# Shaping a minibinder for a NifU N-terminal domain protein

A surface that mixes charged groups with nonpolar ones poses two problems at once. A binder gains by covering nonpolar side chains, but it pays for any charge that it strips of water and leaves without a partner. The site considered here is such a mixture, with cysteines, aliphatic residues and charged residues spread over loops, helices and a short stretch of strand. It belongs to the NIF system FeS cluster assembly NifU N-terminal domain-containing protein from Desulfovibrionaceae.

Target sequence: MNAEATTAKTRLTVKPLDNYTIEGTSECSACGRAVKMQLLIENDIIVDAGGTVESCGYSRECMAALCATVKGMSVLDAQTVSSEDFQPLMTRVIEKLGCDNWCVAALRIALRNYRLREAA

Starting minibinder, 71 residues: GPELDNLSEEDIEVMAEEFDADPEDGRHMLKKMLRIAREDEDAIEEISSQLPSEEAREVFERLVNKYVLSQ

Modelled complex:
């Protein structure tokens, strides 16, 4: 049996971590909805990532793809991640909605929180 | 705007199903898409092409005609 004709991507899911080092939250000031990135970091390597999304399945997929992308990265490398880096993992991309940039903002806040805590 | 507060529950439900969302999140997403369409006409085709269900596309396009292009 040749299954090459099956091309549907499996939608990634995101869930909060039971154990994590740092978190970052990006809140929509207009509606109060928030996305939260949680990172488990060991020796400046992101060994696990998760979070919560107070929004639709598209925004949840954005966060899931971002989490999958940053797993295994150093904290330094993760600072440069943009929407283009994780979009290939998504079943569809609607850039004009801005949900991907919302998730990236939560990541950058988490990384900033980590750096500030480590510098203290 | 206030006119986007009058969206029908039927249309919201269609969009909620499209985005795997509860009705409040479905309403939020539909309003967001219409506001984006109002600010950026090129977004209309991009959003419409990425709504796989015919029902969701019909809802979005009808509401764009009513609230965005008829303004």
């Amino acid at each position: 049996m040749n299954a090459e004709a099956t091309t549907a991507k499996t939608r990634l899911t995101v869930k909060p971590l039971d154990n994590y080092t740092i978190e970052g939250t990006s809140e929509c000031s207009a509606c109060g909805r928030a996305v939260k990135m949680q990172l488990l970091i060991e020796n400046d390597i992101i060994v696990d990532a998760g979070g919560t999304v107070e929004s639709c399945g598209y925004s949840r997929e954005c966060m899931a793809a971002l989490c999958a992308t940053v797993k295994g990265m150093s904290v330094l490398d993760a600072q440069t991640v943009s929407s283009e880096d994780f979009q290939p993992l998504m079943t569809r991309v609607i850039e004009k909605l801005g949900c991907d940039n919302w998730c990236v903002a939560a990541l950058r806040i988490a990384l900033r929180n980590y750096r500030l805590r480590e510098a203290a | 705007g206030p006119e986007l507060d009058n969206l029908s529950e039927e249309d919201i439900e269609v969009m909620a199903e499209e985005f795997d969302a509860d009705p409040e999140d479905g309403r939020h997403m539909l309003k967001k898409m219409l506001r984006i369409a109002r600010e950026d006409e090129d977004a209309i085709e991009e959003i419409s092409s990425q709504l796989p269900s015919e029902e969701a596309r019909e809802v979005f396009e009808r509401l764009v005609n009513k609230y965005v292009l008829s303004q």

All structures and changes in binding described here come from prediction, not from measurement. Each mutant is made from, and compared with, the working design, meaning the best binder found up to that point. Mutations are always in the binder, and target residues are identified as such.

## 1. Met29→Ala and Ile47→Thr

Together, Met29→Ala in helix 3 and Ile47→Thr in helix 4 are expected to weaken binding. Neither the starting design nor the mutant can be placed reliably on the target, so contacts offer no explanation. Both mutations remove nonpolar surface, but their effects cannot be separated. The starting sequence remains the working design.

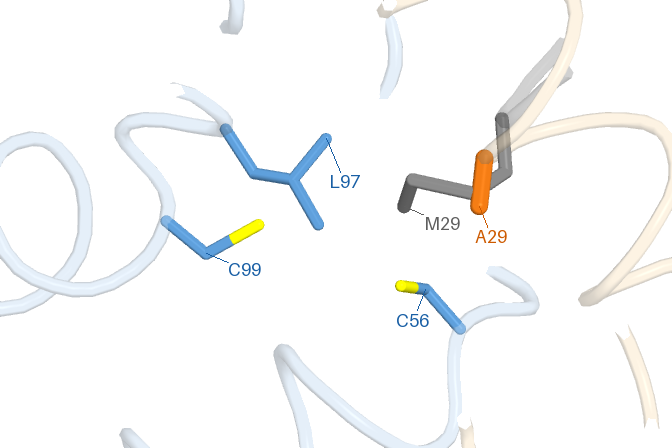
Met29→Ala, with the old side chain in gray, the new one in orange, and target residues Cys56, Leu97 and Cys99 in blue. Dashes in these pictures mark polar contacts in a single prediction; the text follows the consensus of the predictions, so the two can differ.

## 2. Ile47→Arg

After Ile47→Arg, the binder is predicted to bind more loosely. Its position on the target is still uncertain. Arginine replaces a branched hydrocarbon with a long, charged side chain, which may be unwelcome at this point on helix 4. The mutation is dropped.

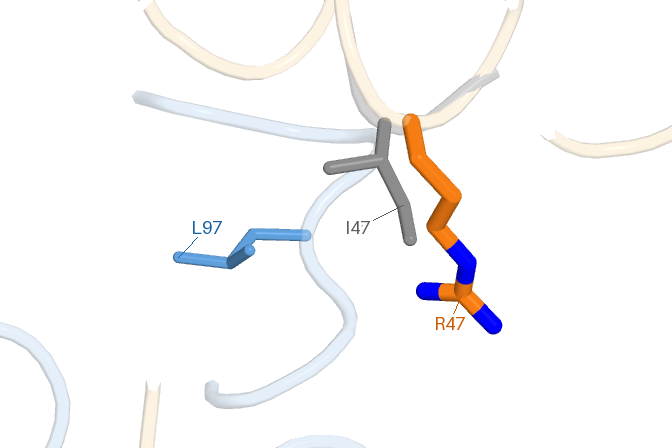
Ile47→Arg near target Leu97, with the old binder superimposed on the new pose.

## 3. Ile36→Phe

With Ile36→Phe in place, the binder is predicted to underperform the working design. This helix 3 position stays nonpolar but acquires a larger, rigid ring. A poor fit is possible, although there is no dependable model of the complex to show one. Ile36 stays.

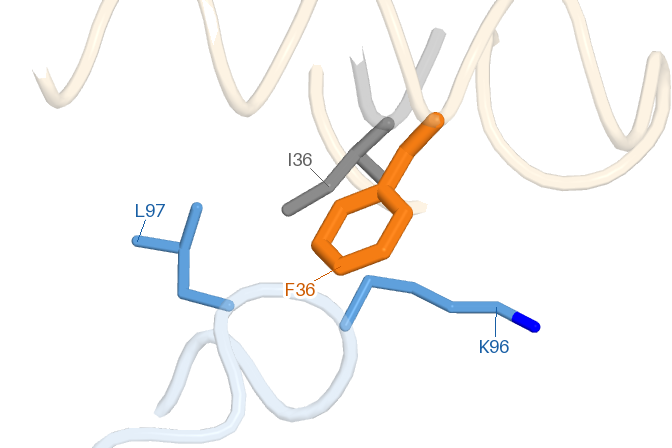
Ile36→Phe, shown with target Lys96 and Leu97.

## 4. Glu3→Asp and His28→Asn

Carrying Glu3→Asp and His28→Asn, the modelled complex appears about as stable as that of the working design. The first mutation shortens an acidic side chain in helix 1, and the second exchanges an imidazole for a polar amide in helix 3. These mild changes leave the binding geometry unresolved, and neither is kept.

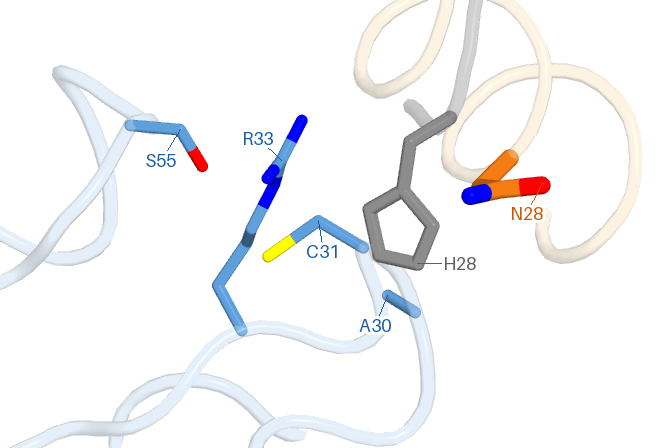
His28→Asn, shown with target Ala30, Cys31, Arg33 and Ser55.

## 5. Asp40→Trp

Asp40→Trp is expected to weaken binding. The loop between helices 3 and 4 loses a negative charge and gains a bulky indole. Either change could be responsible, since no contacts can be assigned with confidence before or after. Asp40 is retained.

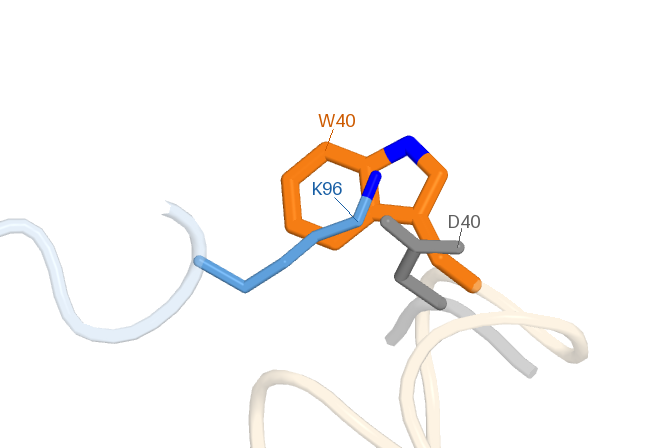
Asp40→Trp, shown with target Lys96.

## 6. Phe19→Tyr

After Phe19→Tyr, looser binding is predicted. The only addition is a hydroxyl on a ring in helix 2. Such a group is costly if buried without a hydrogen-bond partner, but the binder's placement is too uncertain to confirm that explanation. The working design keeps Phe19.

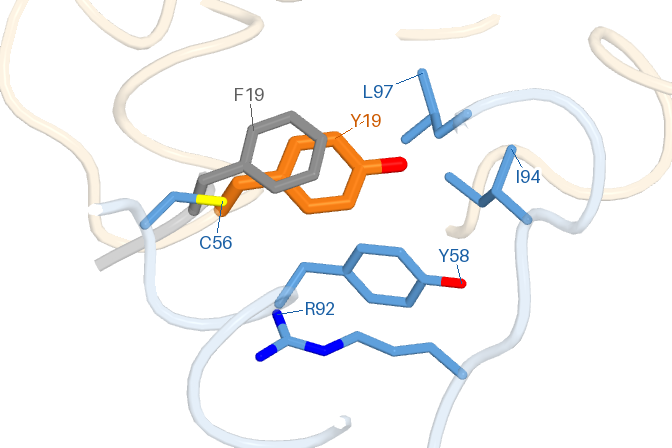
Phe19→Tyr, shown with target Cys56, Tyr58, Arg92, Ile94 and Leu97.

## 7. Glu46→Tyr and Leu51→Met

With Glu46→Tyr and Leu51→Met in place, the binder is predicted to fall short of the working design. Helix 4 trades a carboxylate for an aromatic ring, and the following loop receives a more flexible nonpolar residue. No clear binding mode emerges, and neither mutation can be blamed alone. Both are set aside.

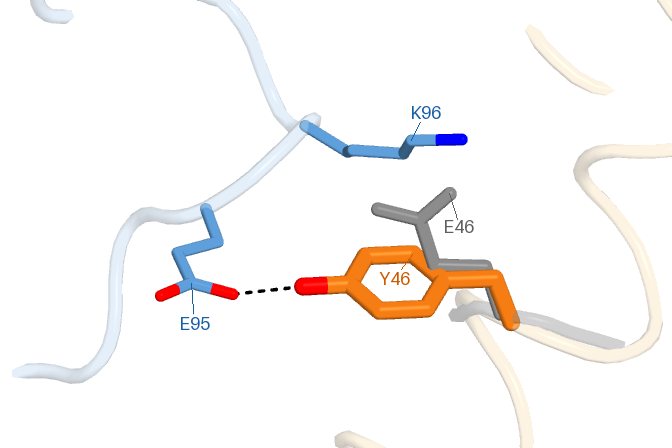
Glu46→Tyr near target Glu95 and Lys96, with the old binder superimposed on the new pose.

## 8. Met29→Leu

Carrying Met29→Leu, the computed complex appears about as stable as that of the working design. This mutant can, however, be positioned on the target, with Leu29 resting against target Cys56 and Leu97. Leucine resembles methionine in size and nonpolar character, which may explain the even outcome. The mutation is not carried forward.

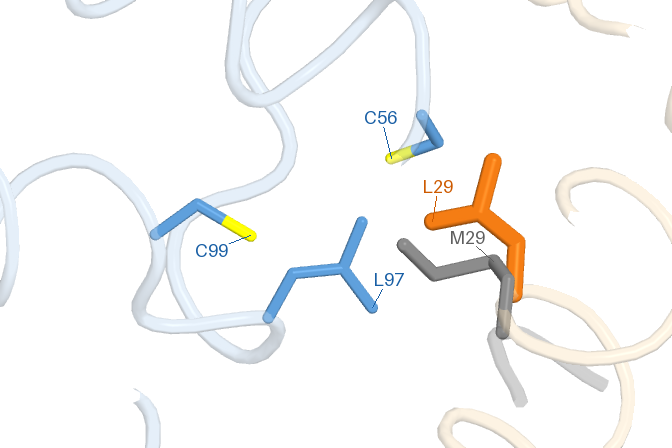
Met29→Leu, shown with target Cys56, Leu97 and Cys99.

## 9. His28→Leu

His28→Leu is expected to leave binding roughly as it is. The interface is ill defined with either residue. Since the mutant containing Asn28 also makes little difference, this side chain seems to matter little in the starting background. His28 remains.

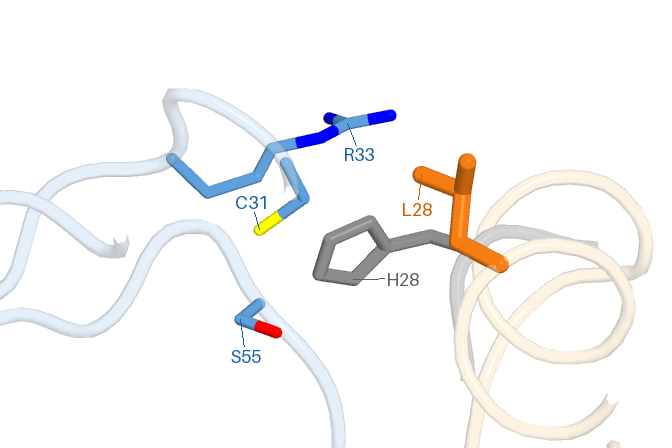
His28→Leu, shown with target Cys31, Arg33 and Ser55.

## 10. Ile36→Leu and Asp40→Leu

After Ile36→Leu and Asp40→Leu, the binder is predicted to hold the target more loosely. Again there are no trustworthy contacts to compare. Both mutants lacking Asp40 fare worse, but so do both lacking Ile36, so either position could account for the loss. The pair is discarded.

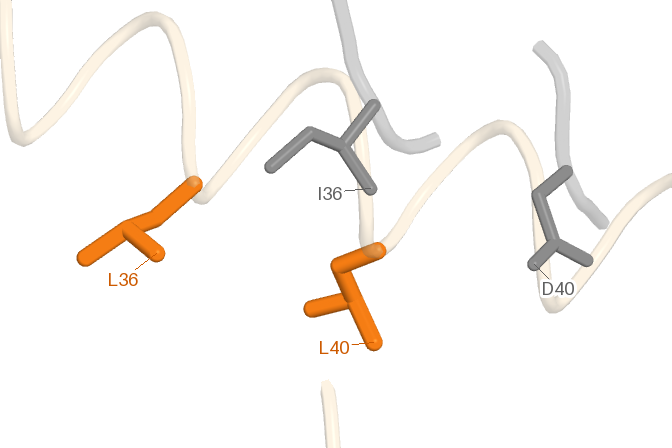
Ile36→Leu and Asp40→Leu, with the old binder superimposed on the new pose and no target residue near enough to draw.

## 11. Ile47→Phe

With Ile47→Phe in place, the binder is predicted to outperform the working design by a wide margin. Where the Ile47 binder has no settled position, Phe47 lies against target Ile94, Lys96 and Leu97.

The two aliphatic residues and the hydrocarbon stem of the lysine offer a nonpolar patch, which a broad ring plausibly covers better than isoleucine can. This reading also fits the poor results with charged Arg47 and with the double mutant containing small, polar Thr47. The Phe47 mutant becomes the working design.

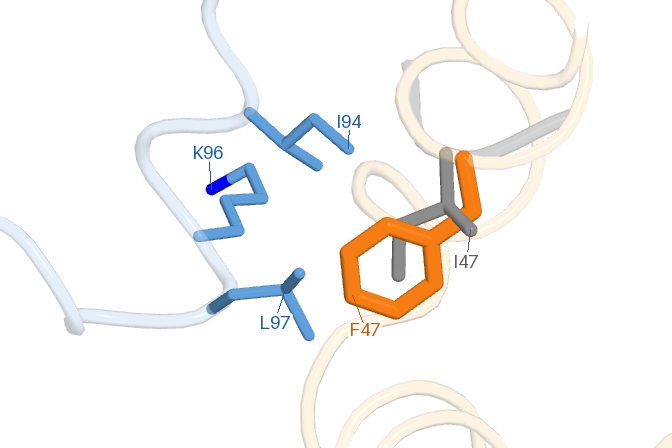
Ile47→Phe, shown with target Ile94, Lys96 and Leu97.

## 12. Lys32→Tyr and Leu51→Met

Carrying Lys32→Tyr and Leu51→Met, the modelled complex appears more stable than that of the working design. In helix 3, Lys32 donates a hydrogen bond to the backbone of target Leu97, whereas Tyr32 fits against target Ser29, Ala30 and Leu97. Residue 51 only grazes target Arg92, whether it is leucine or methionine.

Neighbouring contacts shift as well. Binder Met33 now meets target Leu97 while binder Met29 leaves it, and binder Phe19 and His28 lose their packing against target Cys56 and Arg33, respectively. The wider coverage by tyrosine is a plausible source of the gain, but no mutant isolates it. Both mutations join Phe47 in the working design.

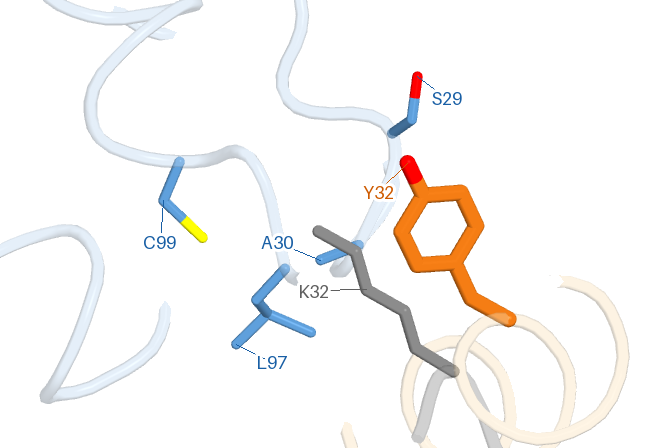
Lys32→Tyr, shown with target Ser29, Ala30, Leu97 and Cys99.

## 13. Phe19→Leu

Phe19→Leu is expected to weaken binding. The main-chain hydrogen bond with target Gly57 survives, but leucine loses the contacts that the ring makes with target Arg92 and Ile94. New packing between binder Asp20 and target Gly57 apparently fails to compensate. Taken with the earlier tyrosine result, this suggests that position 19 needs the reach of a ring without an added hydroxyl. Phe19 stays.

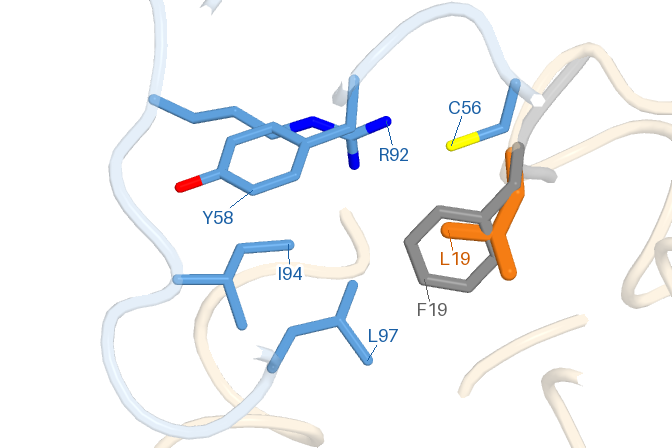
Phe19→Leu, shown with target Cys56, Tyr58, Arg92, Ile94 and Leu97.

## 14. Ala43→Tyr

After Ala43→Tyr, the binder is predicted to bind far more loosely. Ala43, in helix 4, sits against target Lys96, and with tyrosine there the complex no longer has a reliable geometry. A methyl group probably allows a close approach that a large ring obstructs, near the patch used by binder Phe47. The mutation is rejected.

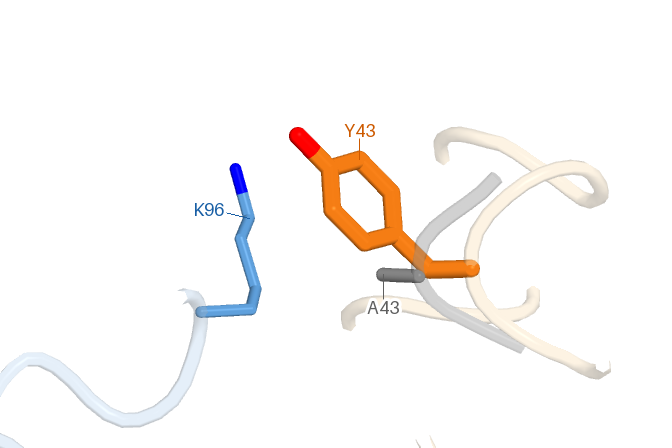
Ala43→Tyr, shown with target Lys96.

## 15. Pro52→Glu

With Pro52→Glu in place, the binder is predicted to surpass the working design by a large margin. Pro52, in the loop after helix 4, makes only glancing contact with target Arg92. Glu52 lies against that arginine and forms salt bridges with both it and target Arg11.

A carboxylate that engages neighbouring positive charges is the likely source of the gain, although removing proline may also free the loop to adjust. The benefit evidently outweighs a lost main-chain hydrogen bond between binder Asp20 and target Gly57. Glu52 enters the working design.

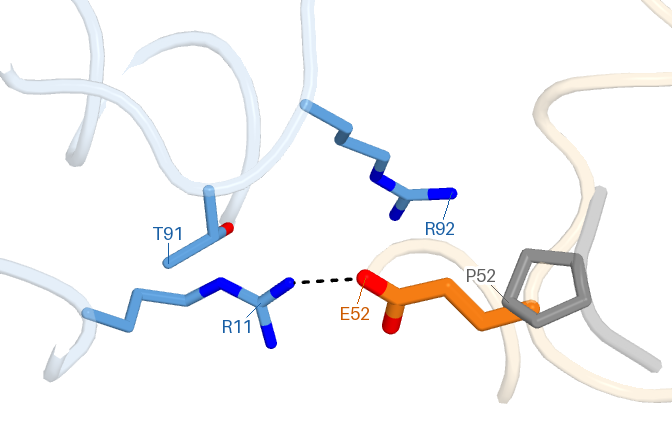
Pro52→Glu, shown with target Arg11, Thr91 and Arg92.

## 16. Glu18→Gln

Carrying Glu18→Gln, the computed complex appears less stable than that of the working design. Glu18, in helix 2, holds target Arg92 through a salt bridge and a hydrogen bond from its own backbone, while Gln18 scarcely reaches it. The same arginine also loses its hydrogen bond to the backbone of binder Gln50 and its packing with binder Glu52, although the bond between binder Asp20 and target Gly57 returns.

Because glutamine is nearly the size of glutamate, the missing charge is the probable cause. Glu18 may hold the arginine in place for its other partners, and it is retained.

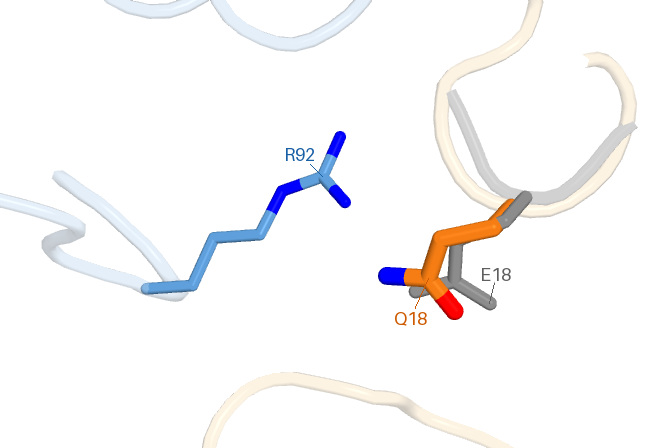
Glu18→Gln, shown with target Arg92.

## 17. Met29→Trp

Met29→Trp is expected to weaken binding. Met29 contacts target Cys31 and Cys56 and shares a main-chain hydrogen bond with target Ala30. Trp29 spreads across target Ala30, Cys56, Leu97, Cys99 and Trp102. Target Leu97 also gains packing from binder Phe19 and a hydrogen bond to its backbone from binder Tyr32.

However, binder residues 28 and 29 both lose their hydrogen bonds to the backbone of target Ala30. The indole may displace helix 3 from this loop, at a cost that the added contacts do not repay. Met29 stays.

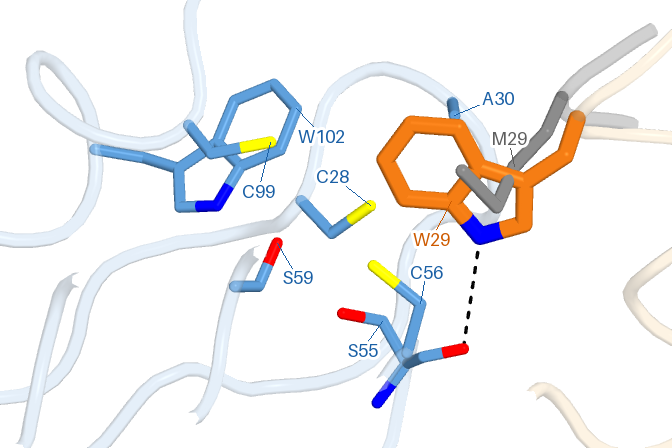
Met29→Trp, shown with target Cys28, Ala30, Ser55, Cys56, Ser59, Cys99 and Trp102.

## The resulting design

The best design carries Lys32→Tyr, Ile47→Phe, Leu51→Met and Pro52→Glu. It is predicted to bind far better than the starting minibinder, and its interface is modelled with confidence.

Final sequence: GPELDNLSEEDIEVMAEEFDADPEDGRHMLKYMLRIAREDEDAIEEFSSQMESEEAREVFERLVNKYVLSQ

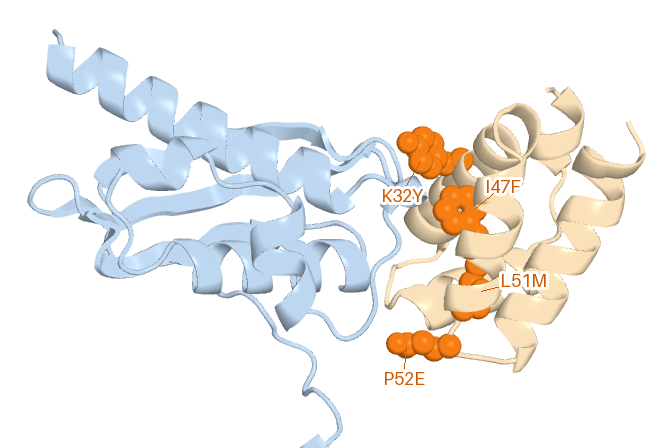
The final complex, with the target in pale blue, the binder in pale orange, and side chains that differ from the start as orange spheres.

## What this target asks of a binder

The predictions favor nonpolar coverage of target Ile94, Lys96 and Leu97. Phenylalanine at binder position 47 is central, supported by Phe19, Met33 and Tyr32, although the benefit of Tyr32 is seen only together with Met51. Beside this patch, position 43 appears to need a small side chain such as alanine. At position 29, facing the target's cysteines, a medium-sized nonpolar residue seems best suited.

They also favor acidic side chains opposite the target's basic ones. Binder Glu18 and Glu52 converge on target Arg92, and Glu52 reaches target Arg11 as well. In the final model, binder Asp20, Asp25 and Asp40 pair with target Arg60, Arg33 and Lys96, respectively, though their individual contributions to that interface are untested.

The predictions disfavor a positive charge at position 47, loss of the charge at 18, leucine or tyrosine at 19, and bulky rings at 29, 36, 40 or 43. Added bulk appears to help where a nonpolar patch has room for it, and to hurt where it crowds a close approach or disrupts hydrogen bonds to the target's backbone.